# Side-chain substitutions in a minibinder against a bacterial SCP2 domain

The starting design was a 64-residue minibinder that laid two helices and their connecting loop against its target, a bacterial SCP2 sterol-binding domain-containing protein. All structures and binding outcomes described here are computed predictions, with no experimental measurement behind them.

Target sequence: MAEGELSPQEIMDRIPAAFQPEKAQGVTAIFQWDISGPTGGHWYVEIKDGTCEVHDGDAASPNITLTLGDENFVKLLSGRLDGTMAFMTGKLKIKGDMGLAMKLQQLFRISA

Starting binder sequence: QNYSKKDLKQVIKPEREFREMMKETKKEPAKSGFTLKELEEFEKEMLKPFSELKKEMRESIAAQ

This is the structural model for those sequences.
Amino acid sequence: MAEGELSPQEIMDRIPAAFQPEKAQGVTAIFQWDISGPTGGHWYVEIKDGTCEVHDGDAASPNITLTLGDENFVKLLSGRLDGTMAFMTGKLKIKGDMGLAMKLQQLFRISA
Amino acid sequence: QNYSKKDLKQVIKPEREFREMMKETKKEPAKSGFTLKELEEFEKEMLKPFSELKKEMRESIAAQ
């Protein structure tokens, strides 16, 4: 495993630490992440009462599903791929509550 | 930037999907934690970069 480059699993392990509770006031939502590719997987991120939990697998009723390839996911979370550009060009597929997608950008710190 | 007609089509589709998702989201704004007015403002602000990117792509294609 190369130092300085995080896998999707390692990124997901760090999501709770990146969470900004002060930006999640009144937010109750389940974000399904479907990451394709050899290092991909399925995770859902549950935000409730100012807390954030990450679970393996598929949620029964996610509010929003985000789908992208593992390399693009890593780039997105490292700040090397702009999220709006990724969505606009079809690299990031979003299904569900679009308001939550916009709030997602506020909920987590990402490095530039 | 040199864009192709394929690149332009790959922006048109997500823009259409965005408009459809916003229409559904605006039926029940409280589920997202926003008012209808806030969602309409988000929609306008998001459509601007779609329009700008499509314009840039069309100008690039026309210059080729």
């Amino acid at each position: 495993m190369a130092e300085g480059e995080l896998s999707p699993q390692e990124i997901m392990d760090r999501i709770p630490a990146a969470f900004q509770p002060e930006k999640a006031q009144g937010v109750t939502a389940i974000f399904q992440w479907d990451i394709s590719g050899p290092t991909g997987g399925h995770w859902y991120v549950e935000i409730k009462d100012g807390t954030c939990e990450v679970h393996d697998g598929d949620a029964a009723s996610p509010n929003i599903t985000l789908t992208l390839g593992d390399e693009n996911f890593v780039k997105l979370l490292s700040g090397r791929l702009d999220g709006t550009m990724a969505f606009m060009t079809g690299k990031l597929k979003i299904k569900g509550d679009m308001g939550l997608a916009m709030k997602l950008q506020q909920l987590f710190r990402i490095s530039a | 930037q040199n864009y192709s007609k394929k690149d332009l089509k790959q922006v048109i589709k997500p823009e259409r999907e965005f408009r459809e998702m916003m229409k559904e989201t605006k039926k029940e704004p409280a589920k997202s934690g926003f008012t209808l007015k806030e969602l309409e403002e988000f929609e306008k602000e998001m459509l601007k970069p779609f329009s700008e990117l499509k314009k840039e792509m069309r100008e690039s294609i026309a210059a080729q």

The site was largely nonpolar. It comprised a helical stretch of the target carrying T84, F87, M88 and T89, a strand carrying I94 and K95, and, beyond the acidic loop residue D97, another helical stretch from M98 to K103.

On the binder's first helix, V11 rested against target T89, P14 against M88, and F18 against F87 and M98. Binder M21 and M22 also met target M98, and binder T25 hydrogen-bonded to its backbone. From the binder's loop, S32 and F34 lay over target G99. The second helix brought M46, P49, F50 and L53 to the target surface formed by T84, F87 and M88.

Each mutant was made from the best design so far, called the incumbent, and compared with it.

## F18L+F34K

F18L+F34K was predicted to weaken binding. In the first helix, leucine at 18 kept the phenylalanine's contacts with target F87 and M98, though with a smaller side chain. In the loop, F34 had touched target G99 and K103, whereas K34 lay against M102 and K103. Reduced nonpolar coverage at 18 or a positive charge beside the target's lysine could have been responsible, but the pair did not separate these possibilities.

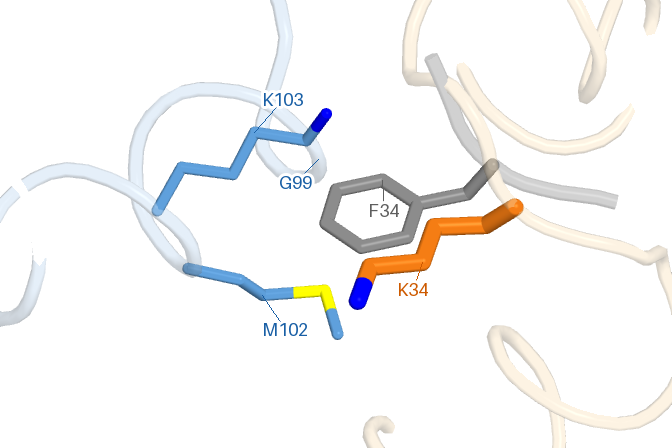
Binder substitution F34K near target G99, M102 and K103, with the old side chain in gray, the new one in orange and target residues in blue. These views use one predicted model apiece and draw its polar contacts as dashes; the text follows the consensus of the predictions, so the two can differ.

## M21G+L39D

The calculation disfavored M21G+L39D. Binder M21 had spanned target F87, I94, K95 and M98; glycine left only a glancing contact with M98, and the hydrogen bond from binder T25 disappeared too. In the second helix, L39 had just brushed target G99, and D39 found no lasting partner. Removing a well-embedded methionine for a residue that favors helices poorly seemed the likelier cause, although neither substitution was tested alone.

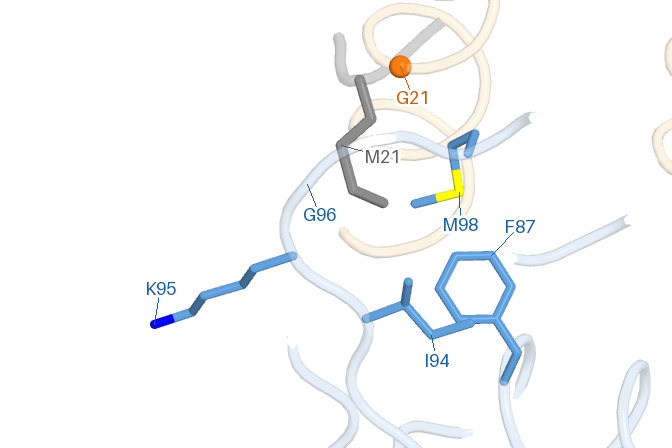
Binder M21G with target F87, I94, K95, G96 and M98.

## T25D

T25D left predicted binding essentially unchanged. Threonine, in the first helix, had hydrogen-bonded to the backbone of target M98. Aspartate bonded to the backbones of both M98 and G99 and lay against M98, but it also brought a negative charge close to target D97. The added bonding and the repulsion may have roughly cancelled, and the starting design remained the incumbent.

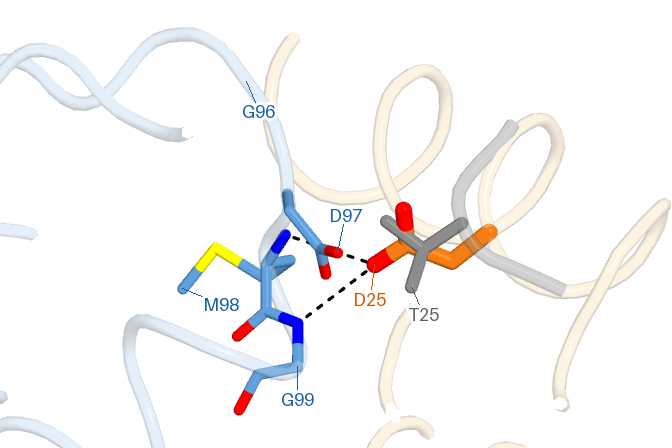
Binder T25D beside target G96, D97, M98 and G99.

## F50H

F50H was predicted to destabilize the complex severely. From the second helix, F50 had pressed against target F87 and M88. The mutant could not be placed reliably on the target, so its contacts were unknown. Histidine keeps a flat ring but is smaller and more polar, which plausibly made it a poor partner for these two hydrophobic residues.

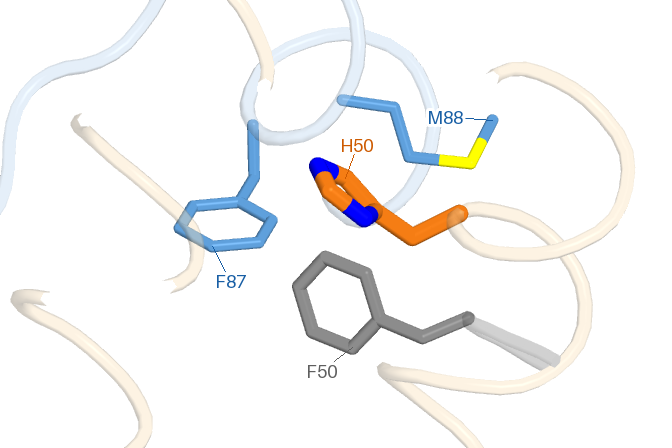
Binder F50H with target F87 and M88.

## V11E

The calculation strongly disfavored V11E. Valine had made a modest contact with target T89 from the first helix, and with glutamate no trustworthy bound arrangement emerged. A charge next to this nonpolar patch may have been costly, but the small original contact did not explain so large a penalty.

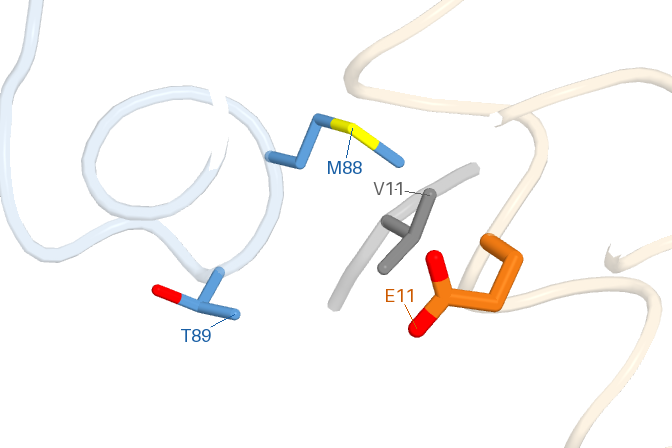
Binder V11E near target M88 and T89.

## Q10E+M22N

A large loss of binding was predicted for Q10E+M22N. Binder Q10 had only skimmed target M88, T89 and G90, while M22, farther along the same helix, had rested on target M98. How the mutant sat was uncertain. Asparagine offers less nonpolar surface than methionine and is less comfortable in a helix, but the new charge at 10 could also have contributed.

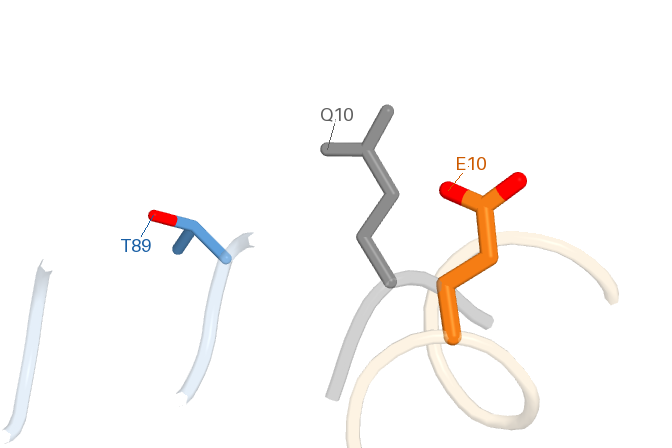
Binder Q10E near target T89.

## T25D+L53V

T25D+L53V was predicted to diminish binding. The incumbent had T25 bonded to the backbone of target M98 and, in the second helix, L53 against target M88; the mutant gave no dependable geometry. Because T25D alone had been neutral, suspicion fell on L53V or on the combination. The shorter valine might not have reached M88.

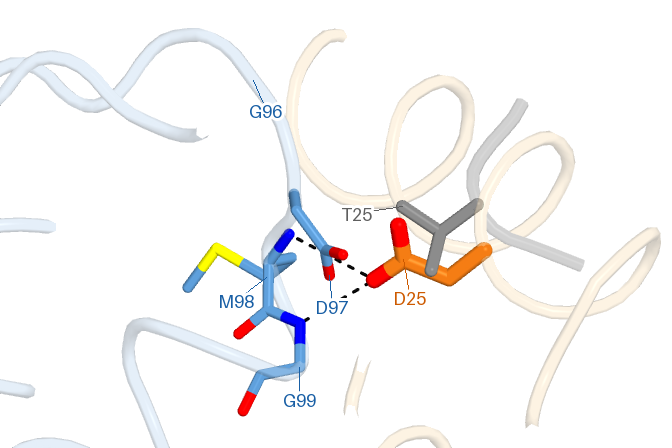
Binder T25D with the target segment from G96 to G99.

## Q10H+F50V

Q10H+F50V was disfavored by the calculation. It altered the peripheral Q10 and removed the ring that had covered target F87 and M88 from position 50. With the mutant's placement unresolved, no new contacts could be read. Loss of that ring was a reasonable explanation, in keeping with F50H, although the histidine at 10 could not be excluded.

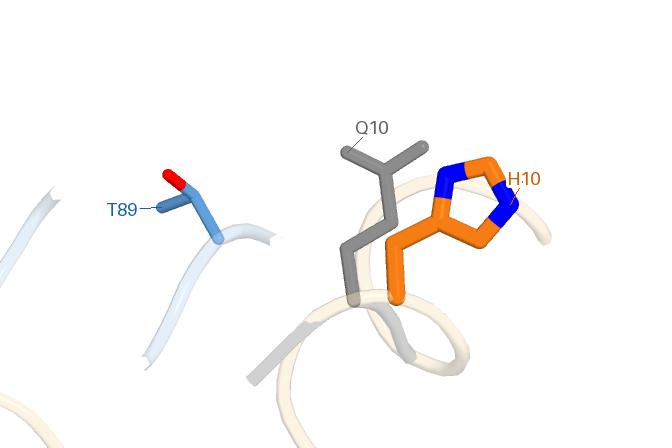
Binder Q10H near target T89.

## F34V

F34V was predicted to strengthen binding greatly. Phenylalanine had touched target G99 and K103; valine kept both and also reached M102. The neighboring binder residue G33 gained a backbone hydrogen bond to target K103.

A compact, branched side chain probably let the loop settle more closely against this target helix. Lysine at 34 had also reached M102, but it carried a charge and came with F18L, so that contact alone was no guarantee of a gain. The F34V mutant became the incumbent.

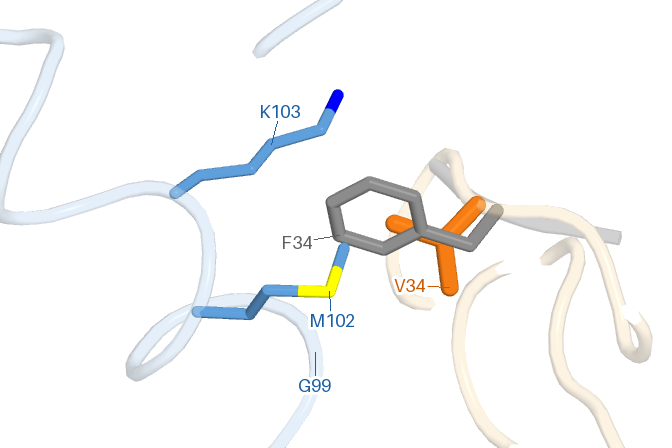
Binder F34V against target G99, M102 and K103.

## K54R

K54R was predicted to destabilize the complex. Neither lysine nor arginine at this second-helix position made lasting contact with the target, and the charge was conserved. The hydrogen bond between binder G33 and target K103 was lost, but the contacts offered no direct link between that change and the substitution.

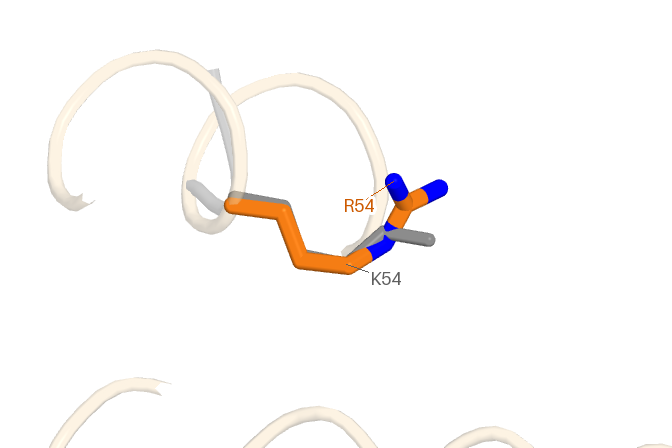
Binder K54R, with no target residue close enough to be drawn.

## S32D+F50L

Predicted binding diminished sharply with S32D+F50L. In the incumbent's loop, S32 hydrogen-bonded to target D97 and touched G99. Aspartate lay against G99 and L100 but replaced that bond with a close approach of like charges.

Leucine at 50 retained target M88 and lost F87. Binder F18 and M46 moved into contact with M88 as P49 and L53 left it, and the G33 hydrogen bond was lost. Both substitutions had plausible costs, which this mutant could not apportion.

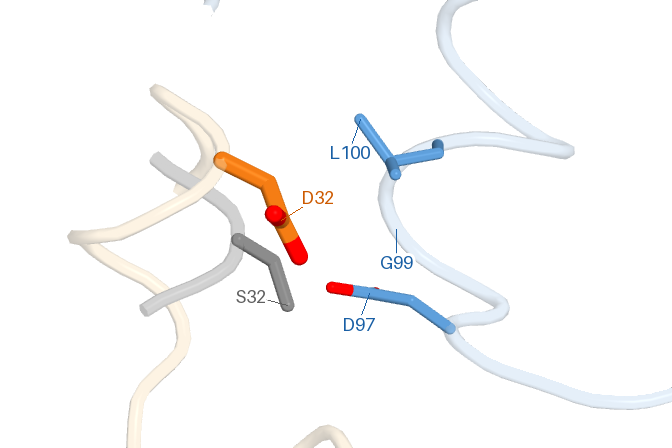
Binder S32D beside target D97, G99 and L100.

## V11F+M46H

V11F+M46H was heavily disfavored by the calculation. V11 only grazed target M88 in the incumbent, and phenylalanine made fuller contact with M88 and T89. In the second helix, M46 had covered target T84 and F87; histidine touched and hydrogen-bonded to T84 but gave up F87.

Binder F50 also lost F87, and P49 and L53 lost M88, which F18 now touched. The added contacts apparently could not repay the disruption along the second helix, whichever substitution caused it.

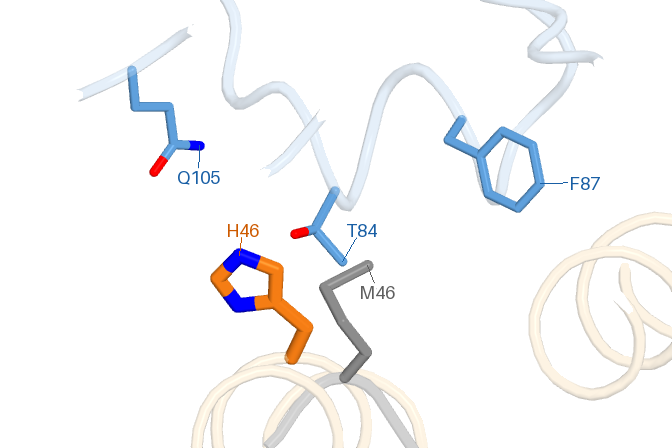
Binder M46H with target T84, F87 and Q105.

## T25I+L53Y

The calculation indicated that T25I+L53Y would weaken binding drastically. T25 had both touched target M98 and bonded to its backbone, while L53 had rested on M88. No reliable model of the bound mutant was obtained. Isoleucine lacks threonine's hydrogen-bonding hydroxyl, and tyrosine may have been too bulky at 53; either or both could have mattered.

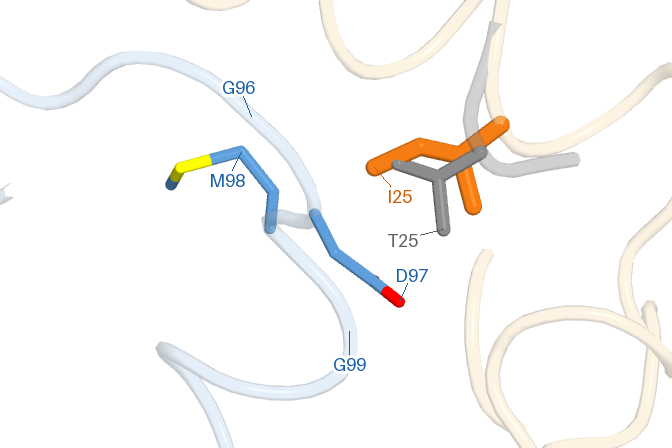
Binder T25I near target G96, D97, M98 and G99.

## F50L

F50L alone was predicted to destabilize the complex substantially. Leucine again held target M88 without reaching F87. Binder M46 shifted from F87 to M88, P49 lost M88, and the G33 hydrogen bond disappeared. New contacts from binder F18 to target M88 and from binder E38 to target M102 evidently did not compensate.

This substitution was thus enough for a large penalty without S32D. Taken with the histidine and valine mutants, it suggested that position 50 needed a large nonpolar ring to span F87 and M88.

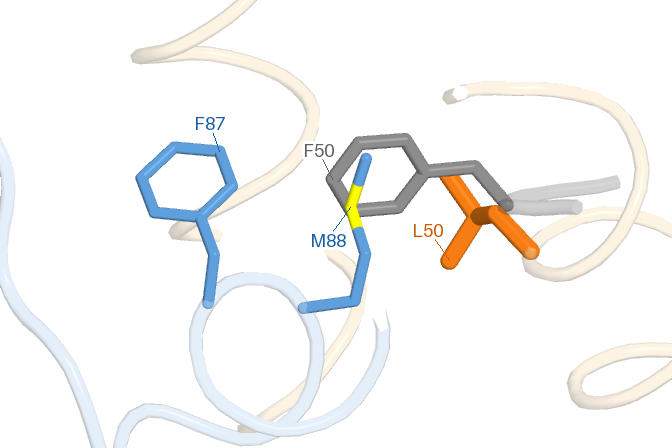
Binder F50L with target F87 and M88.

## Q10N+P14T

Q10N+P14T was predicted to boost binding markedly. Asparagine at 10 gave up glutamine's faint contacts with target M88, T89 and G90. Proline at 14 had touched only M88, whereas threonine touched both F87 and M88. Replacing proline also restored a backbone NH, which may have steadied the first helix.

The contacts pointed toward P14T, but the gain belonged to the pair. It came despite loss of the G33 hydrogen bond to target K103, so that bond appeared dispensable. This mutant became the incumbent, carrying F34V forward.

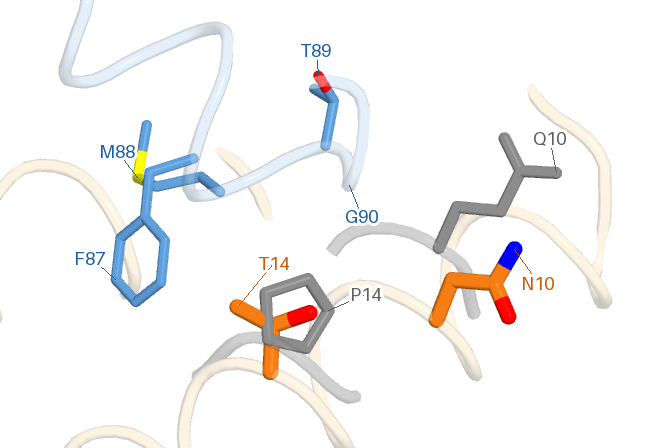
Binder P14T and Q10N near target F87, M88, T89 and G90.

## S32F

S32F had no appreciable effect on predicted binding. Serine had hydrogen-bonded to target D97 and touched G99 and L100. Phenylalanine gave up the bond and G99, lying instead against target A29, N63, D97 and L100. Broader surface contact seemed to offset the lost polar interaction, and the incumbent kept its serine.

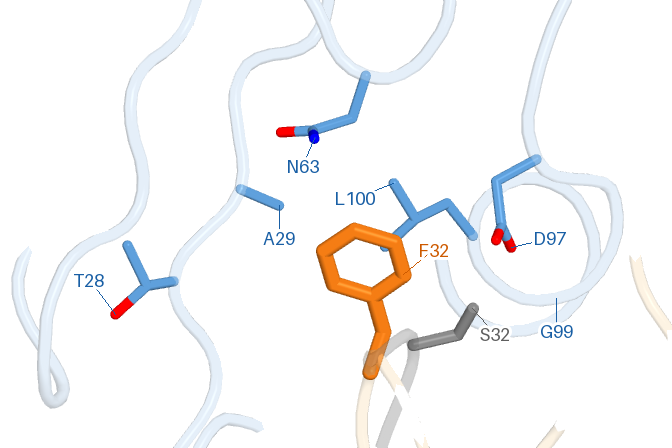
Binder S32F among target T28, A29, N63, D97, G99 and L100.

## T14P+A30G

T14P+A30G was predicted to weaken binding. Returning proline to 14 preserved the contact with target M88 but lost F87. In the loop, A30 had no steady partner, and glycine only brushed target D97. Binder V11 regained target T89 and binder M21 regained F87, while S32 lost its bond to D97 and P49 lost target T84.

Since N10 was still present, the result supported a role for T14, though a more flexible loop with G30 could also have contributed.

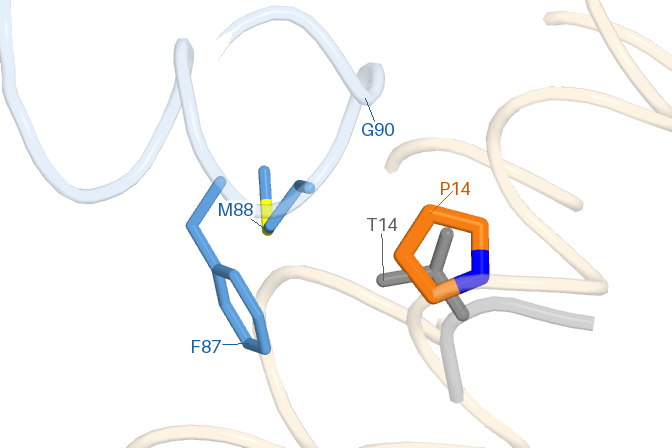
Binder T14P with target F87, M88 and G90.

## The final design and what the target wants

The best design overall was Q10N+P14T+F34V. It was predicted to bind far more strongly than the starting design, and its interface was modelled with confidence.

Final binder sequence: QNYSKKDLKNVIKTEREFREMMKETKKEPAKSGVTLKELEEFEKEMLKPFSELKKEMRESIAAQ

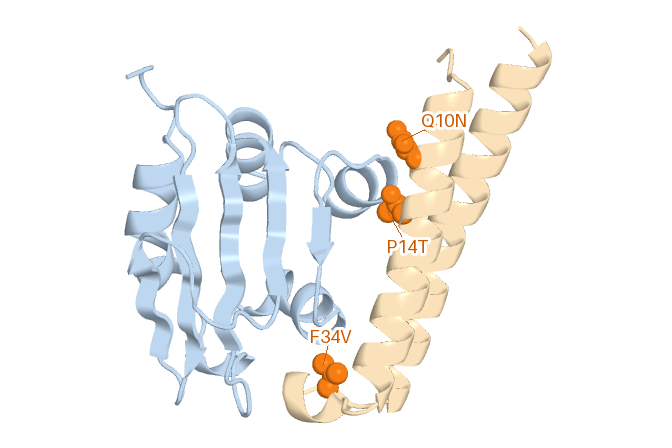
The whole final complex, with the target in pale blue, the binder in pale orange and the side chains that differ from the start as orange spheres.

The predictions favored broad nonpolar coverage of target F87, M88 and M98. The clearest requirement was phenylalanine at binder position 50, spanning F87 and M88, with M46, P49 and L53 extending the contact to target T84 and M85. On the first helix, F18 bridged target F87 and M98, and M21 and M22 lay against M98. Apart from F50, evidence for these residues came from paired substitutions or contacts alone.

The calculations also favored a compact nonpolar valine at 34 against target M102 and K103, with binder F42 also meeting M102. Threonine at 14, alongside N10, was preferred to proline. Position 25 accepted threonine or aspartate, both able to hydrogen-bond to the target backbone, and position 32 accepted serine or phenylalanine.

The predictions argued against a smaller or more polar residue at 50, glutamate at 11 and, less explicably, arginine at 54. More tentatively, they discouraged shortening the methionines or replacing L53. Acidic residues near target D97 brought no computed benefit, and new contacts elsewhere did not make up for loosening the second helix from F87 and M88.